Design review: a 91-residue minibinder for a flavodoxin-like domain

The target is a flavodoxin-like domain-containing protein.

Target sequence: MKTLVVFYSRSGTTKRVAEELAKALNADVDEVIDKKSRRGIIGFLRAGYDATRGKTTEIEFTKDPSKYDLVIVGTPVWNGRITPAIKTYLLRNRERIKGAVFFATCAGRAGKCLEQMEELYGDKALLKKTIVKKELEKGIRELKEELKALITT

Starting binder sequence: QFFYDFLQEAAEELRASPNRSAKEERILKIISAAMKAWKQSGGGDDDSEVYWAALMKVLDKIEESEDEDDEEDEAADEEEVDAVKALLRRR

Modelled complex:
Amino acid sequence: MKTLVVFYSRSGTTKRVAEELAKALNADVDEVIDKKSRRGIIGFLRAGYDATRGKTTEIEFTKDPSKYDLVIVGTPVWNGRITPAIKTYLLRNRERIKGAVFFATCAGRAGKCLEQMEELYGDKALLKKTIVKKELEKGIRELKEELKALITT
Amino acid sequence: QFFYDFLQEAAEELRASPNRSAKEERILKIISAAMKAWKQSGGGDDDSEVYWAALMKVLDKIEESEDEDDEEDEAADEEEVDAVKALLRRR
Repeated sequence: MKTLVVFYSRSGTTKRVAEELAKALNADVDEVIDKKSRRGIIGFLRAGYDATRGKTTEIEFTKDPSKYDLVIVGTPVWNGRITPAIKTYLLRNRERIKGAVFFATCAGRAGKCLEQMEELYGDKALLKKTIVKKELEKGIRELKEELKALITT
Repeated sequence: QFFYDFLQEAAEELRASPNRSAKEERILKIISAAMKAWKQSGGGDDDSEVYWAALMKVLDKIEESEDEDDEEDEAADEEEVDAVKALLRRR
């Protein structure tokens, strides 16, 4: 099962999860770049506003998801919502994703984020996982186990 | 609720930073005051857009002032805190 891990990360937490999953699955990785700056604490606060307003953004990515059987899409949660970068990615690519897994990284509660991802995708995800930052290693381990079980069936 | 949790995350990030700039110190003060005012007003999910708008206005003022001198005015800091409190009281 040819697998791609697509992610957006501002502070590196989601990137770390994505890279660990890709290593465990021998999967390709594609980082979605948000062309709007999210640097610094002001960038963080404005990011919450943009997510709350349901905004899209300008993005860059490099891999074609249609070449994969499984696409794992990861996003941090901003104010209980999907990030603009991953919202934009899903809107552009949903018809080119044969099978999807979603994960969301959050400090607290994921809110609507995973539901928004599934709504944007327009089909059922094979797995949806919230990974809480305080329990990051546990969340990564559990998601690895769930993904390996999914792939080997 | 999510607004409060989000501001708490921002405050925690700032407090963990070893070398906060004067601008970051102003933002930490404003976030802390906003969290306190939100809690005291009994804010709920229905009011989150108003709180966001008030915060964005304050952030715009901070960015317009630039960070040319780090010795920020205490009077300016109190004015920014008071502006957030006043906007949060508009219900």

The structures described here, and the direction of every change in binding, come from computation; none has been checked by experiment.

The first mutant was built on the starting design, which served as the first template. It carried two edits, L14V in the binder's first helix and A53D in its third. L14 had rested against the target's I41, a greasy residue on a target helix, while A53 had made no lasting contact. Predicted binding was improved, and both edits were carried forward into the template. V14 still covered I41, with a smaller side chain. D53 came only lightly into contact with the target's Y49 and R53, and the binder's neighboring E49 gained a salt bridge to R53. Added negative charge near R53 may have helped, but the two edits were never separated, so neither can be given the credit.

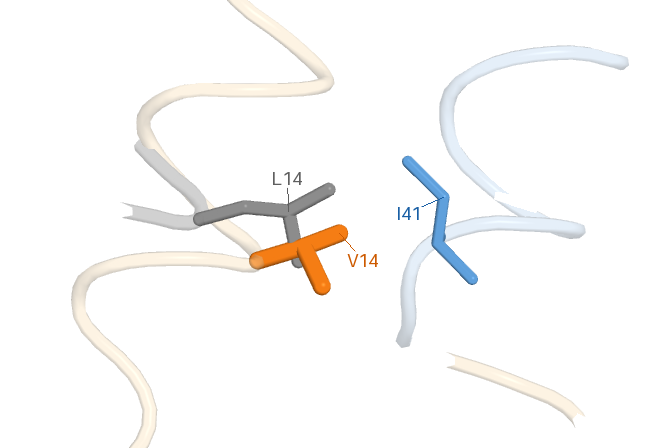
Close-up of L14V, with the old side chain gray, the new one orange and the target's I41 blue. Each close-up shows one of several predicted models, with close polar atoms joined by dashes; only those that persist from model to model count as bonds in the text.

The next mutant combined K23R in the binder's second helix with L59P in the third. K23 had only grazed the target's I42, whereas L59 had sat against L45 in the hydrophobic part of the site. Predicted affinity fell sharply, and the template stayed as it was. The model gave no reliable placement for the mutant, so its new contacts cannot be read. Proline fits poorly inside a helix, which makes L59P the likelier source of trouble, though K23R was not tested apart from it.

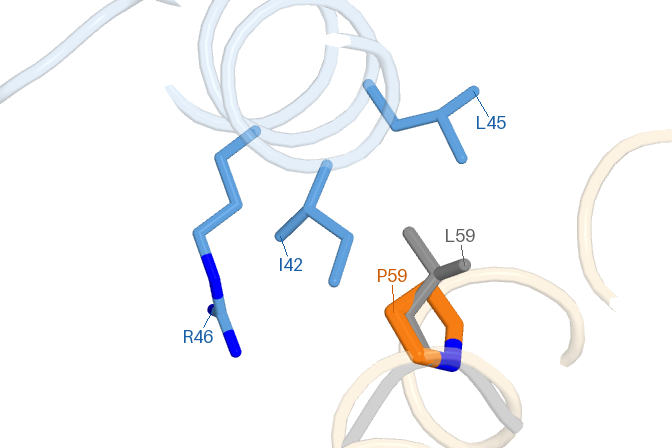
Close-up of L59P, with the target's I42, L45 and R46.

D5H and F6I came together in the first helix. D5 had no lasting contact in the template, but F6 was buried against the target's F44, G48 and W78. This mutant scored far below the template in the prediction and was set aside. Again the model could not place the binder dependably. Isoleucine is greasy but lacks phenylalanine's flat aromatic ring, which may matter beside F44 and W78; the share owed to D5H is unknown.

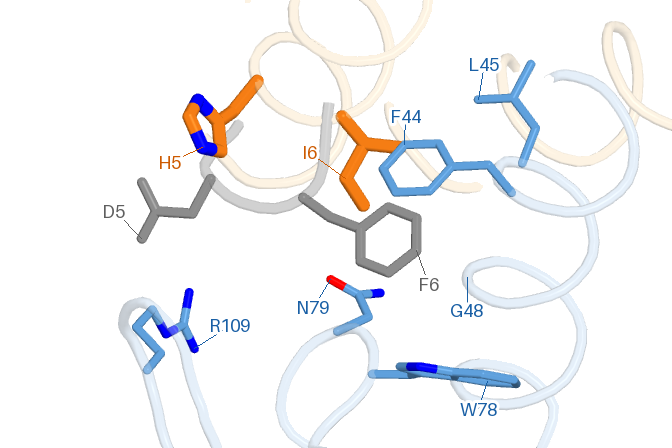
Close-up of F6I and D5H, with the target's F44, L45, G48, W78, N79 and R109.

F6M tested the same position alone, replacing the ring that touched F44, G48 and W78 with a flexible, unbranched side chain. It came out far behind in the prediction, and F6 was kept. M6 still reached F44 and G48 but lost W78. Elsewhere, the binder's F3 lost a hydrogen bond from its backbone to the target's N79, and E13 lost its salt bridge to R10. The likeliest reason is that methionine, though hydrophobic, cannot replace the aromatic surface of phenylalanine.

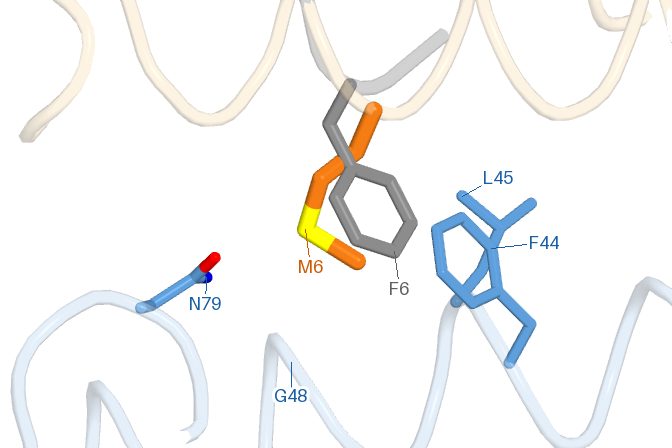
Close-up of F6M, with the old binder laid onto the new pose and the target's F44, L45, G48 and N79.

E24Q was a single edit in the second helix, where E24 had skimmed the edge of the target's I41. It removed a negative charge and kept nearly the same size and shape. Predicted binding was essentially unchanged, and the template was not replaced. Q24 brushed I41 just as lightly. With no charged partner seen at this position, there was probably little for the lost charge to affect.

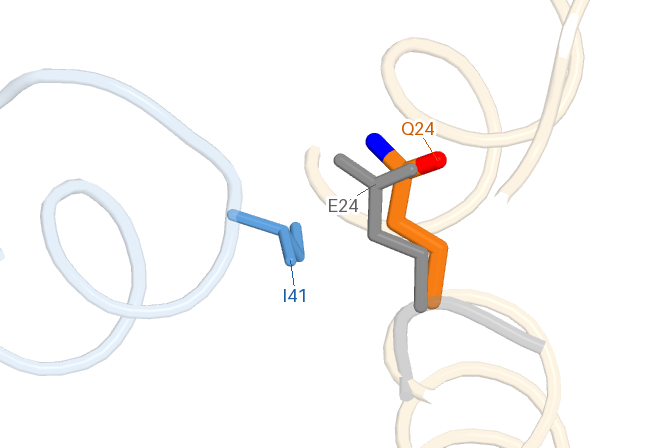
Close-up of E24Q, with the target's I41.

The next mutant paired D5W in the first helix with W52K in the third. D5 still had no lasting contact, but W52 was one of the broadest contacts in the template: it lay against L45, G48, Y49, T52 and N79 of the target and formed a hydrogen bond to T52. The pair was computed to be strongly unfavorable, and neither edit was kept. The model offered no trustworthy arrangement to inspect. Exchanging a large aromatic side chain for a charged, flexible lysine is a plausible cause, but D5W could also have contributed.

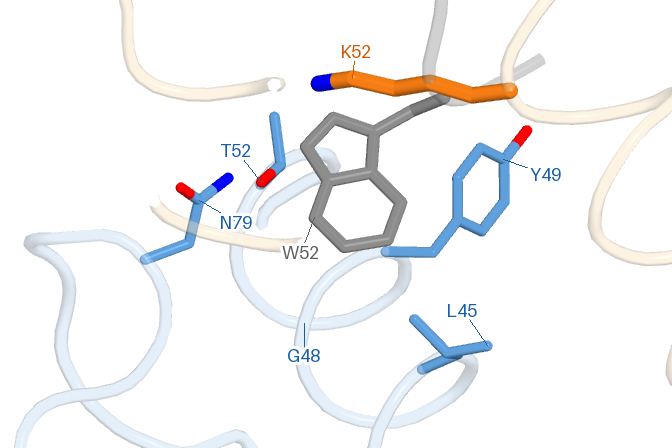
Close-up of W52K, with the target's L45, G48, Y49, T52 and N79.

S48Q was made alone, near the start of the third helix, where the short S48 had made only slight contact with the target's T52. Predicted affinity rose, and Q48 joined the template. The new side chain formed a hydrogen bond to N79, on a target loop. Some neighboring contacts shifted as well: F6 gained L45 and L59 gained I42 and R46, while F2 and W52 let go of N79. The simplest reading is that glutamine, longer than serine and still polar, could reach a polar partner that serine could not.

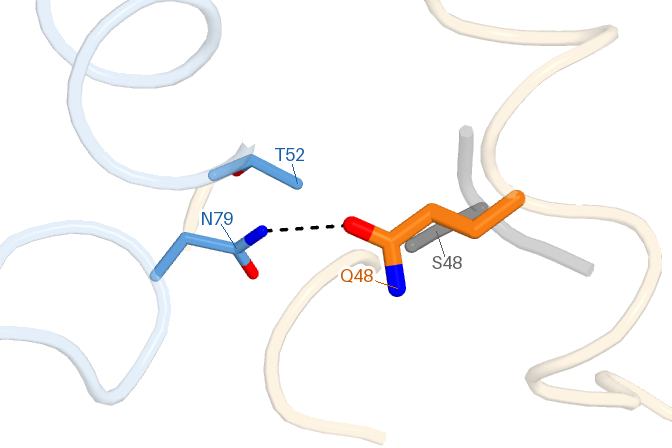
Close-up of S48Q, with the target's T52 and N79.

E9F, in the first helix, changed a residue with two roles: E9 had rested against the target's F44 and formed a salt bridge with K133. The edit scored far below the template in the prediction, and E9 stayed. F9 kept the contact with F44, but an uncharged ring could not pair with K133. Losing that charge pairing is a likely part of the cost, and more hydrophobic surface beside F44 did not make up for it.

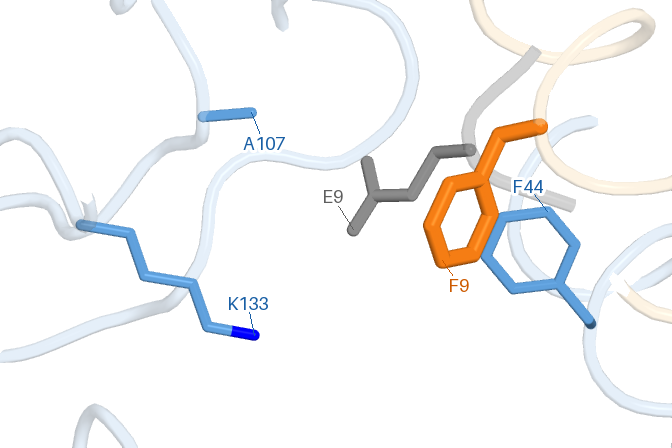
Close-up of E9F, with the target's F44, A107 and K133.

E13R reversed a charge one helical turn further along. E13 had formed a salt bridge with the target's R10. Predicted binding was reduced, and the template was left alone. R13 found some contact with F44 but placed its positive charge close to that of R10, while E9 lost its salt bridge to K133. Repulsion between like charges where there had been attraction is the plainest explanation.

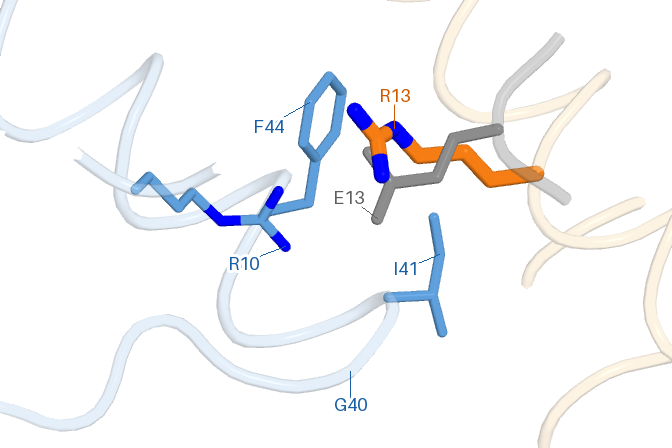
Close-up of E13R, with the target's R10, G40, I41 and F44.

E49L and I62M were both in the third helix. E49 had held a salt bridge to the target's R53, and I62 had lightly touched I42. Together the edits left predicted affinity about where it was, so neither was carried forward. L49 lay against R53 instead of pairing with its charge, and M62 had no lasting contact. The binder's D53 gained a hydrogen bond to Y49. Contact with the carbon-rich part of R53's side chain may have offset the lost salt bridge, though the pairing with I62M leaves this uncertain.

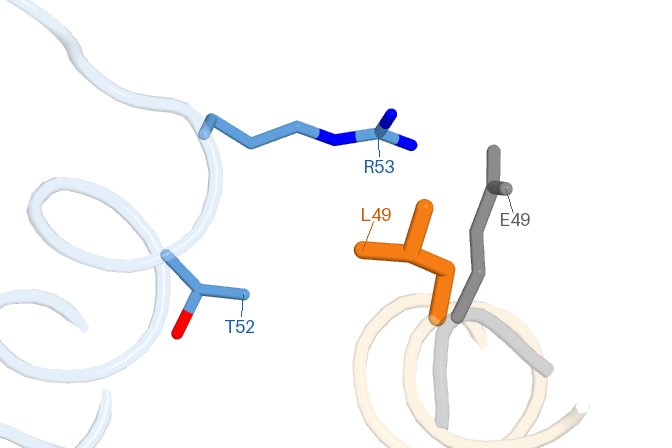
Close-up of E49L, with the target's T52 and R53.

F6R was then combined with D60E. F6 had covered F44, L45, G48, W78 and N79, and D60, in the third helix, had formed a salt bridge with the target's R46. The mutant came out behind in the prediction, and the template held. R6 made a hydrogen bond to the backbone of F44 and kept contact with F44, L45 and G48, but lost W78 and N79. E60 preserved the salt bridge to R46. That points to the loss of the aromatic ring at position 6 as the likelier problem, without proving it.

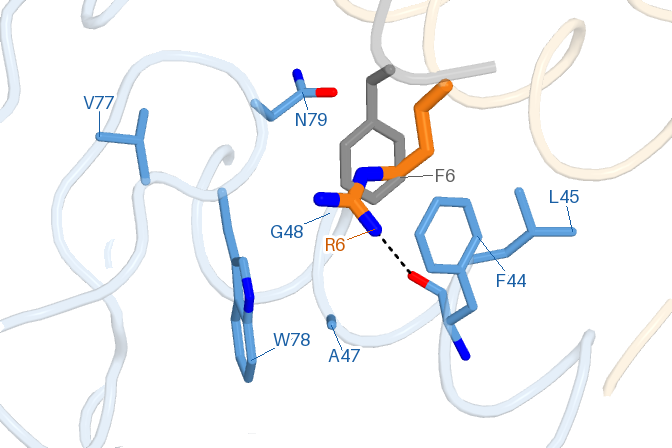
Close-up of F6R, with the target's F44, L45, A47, G48, V77, W78 and N79.

F6N and W52I changed two large aromatic residues at once. F6 had the broad contacts just described, and W52 lay against G48, Y49 and T52. The pair was computed to be highly unfavorable, and both aromatics remained. No dependable placement emerged, so the new contacts are unknown. Asparagine is small and polar, and isoleucine has no ring, so the mutant probably gave up much of the aromatic surface facing the target; the two losses cannot be weighed separately.

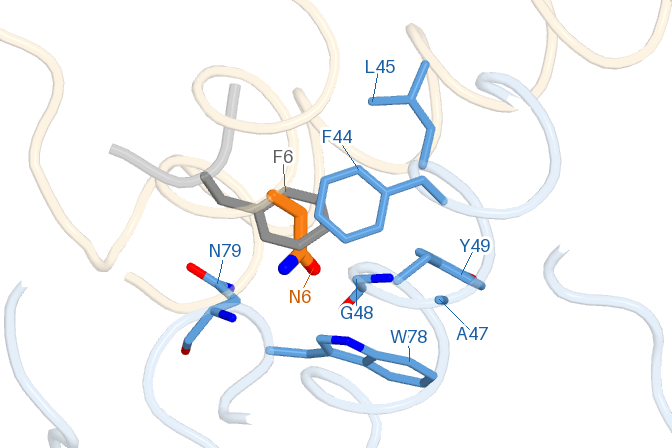
Close-up of F6N, with the mutant laid onto the earlier design's pose and the target's F44, L45, A47, G48, Y49, W78 and N79.

L59M returned to the third-helix position where L59 touched I42, L45 and R46. Alone, it made almost no difference to predicted binding, and L59 was retained. M59 kept I42 and L45 but not R46. Leucine and methionine are both hydrophobic and similar in size, which probably explains why the exchange was tolerated.

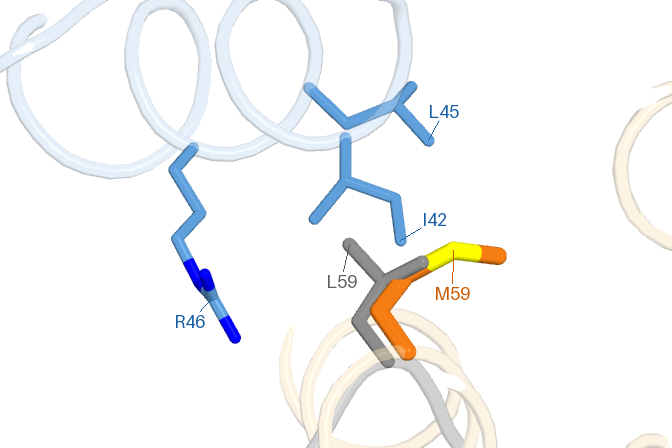
Close-up of L59M, with the target's I42, L45 and R46.

M56F was a single edit one turn earlier in that helix, where M56 had touched R46 and Y49. Predicted affinity fell, and M56 was kept. F56 held both of those contacts and added L45, yet L59 lost its contacts with L45 and R46, and F6 also lost L45. The gains at position 56 do not explain the result; the bulkier ring may have disturbed its neighbors.

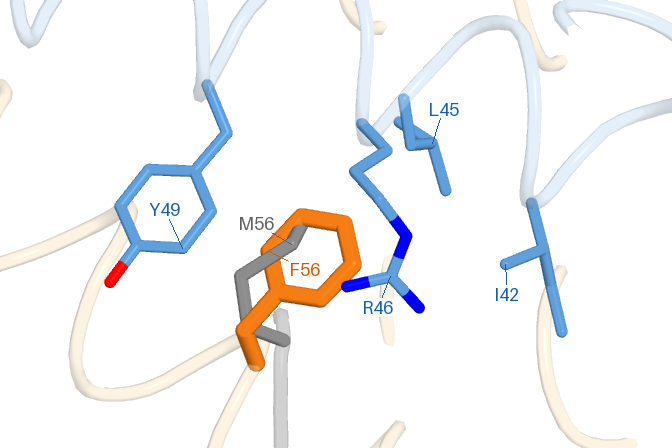
Close-up of M56F, with the target's I42, L45, R46 and Y49.

S17K, in the loop after the first helix, was joined with a second use of E49L. S17 had no lasting contact with the target, and E49 again held its salt bridge to R53. The mutant scored above the template in the prediction, and both edits were adopted. K17 made no lasting contact either, while L49 lay against R53. W52 regained L45, F2 regained N79, and D53 formed a hydrogen bond to Y49. Much the same contacts had appeared when E49L was paired with I62M, without a predicted gain, so they do not account for the improvement. Whether S17K, or the combination, made the difference remains open.

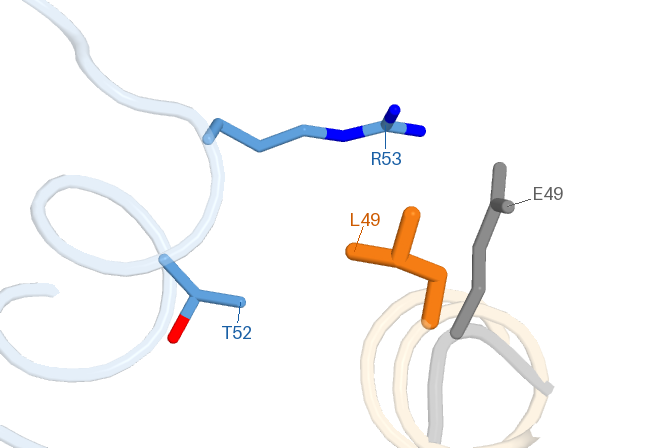
Close-up of E49L, made together with S17K, with the target's T52 and R53.

This last mutant was the best design overall, with predicted binding far better than that of the starting design. It carried L14V, S17K, S48Q, E49L and A53D.

Final binder sequence: QFFYDFLQEAAEEVRAKPNRSAKEERILKIISAAMKAWKQSGGGDDDQLVYWDALMKVLDKIEESEDEDDEEDEAADEEEVDAVKALLRRR

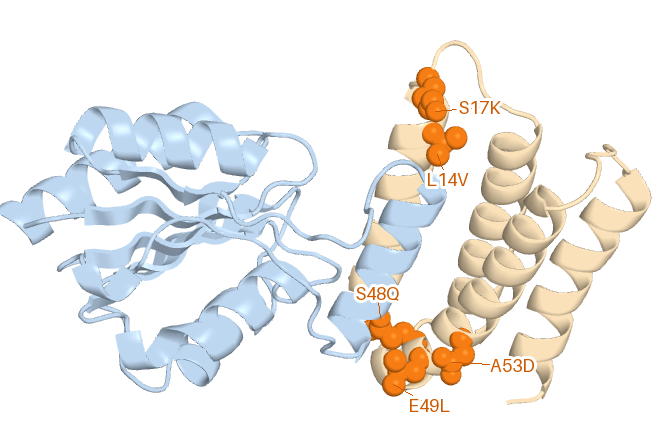
The whole final complex, with the target pale blue, the binder pale orange and the side chains that differ from the start shown as orange spheres.

What the predictions favor for this target is a greasy, aromatic center with matched charges around it. Position 6 called for phenylalanine against F44, G48 and W78: methionine fell far behind on its own, and isoleucine, arginine and asparagine all lost ground in pairs. W52 deserves similar protection, although its replacements by lysine and isoleucine were only tested alongside other edits. Position 59 accepted leucine or methionine; proline there is best avoided, since its one appearance, with K23R, went badly. At position 56, methionine was favored over phenylalanine, so a larger ring is not always an advantage.

Around that center, the predictions favored acidic side chains at positions 9 and 13, facing K133 and R10, and counted against phenylalanine at the first and arginine at the second. D60 and E63 also paired with R46 in the final model, though E63 was never varied and D60 only as part of a pair. Glutamine at position 48 was favored over serine, with N79 as its polar partner. Near R53, leucine at position 49 was acceptable in both combinations tried, so a salt bridge there did not appear essential. The benefits of V14, D53 and K17 remain tied to the edits they arrived with, and separating those pairs would be the most useful next test.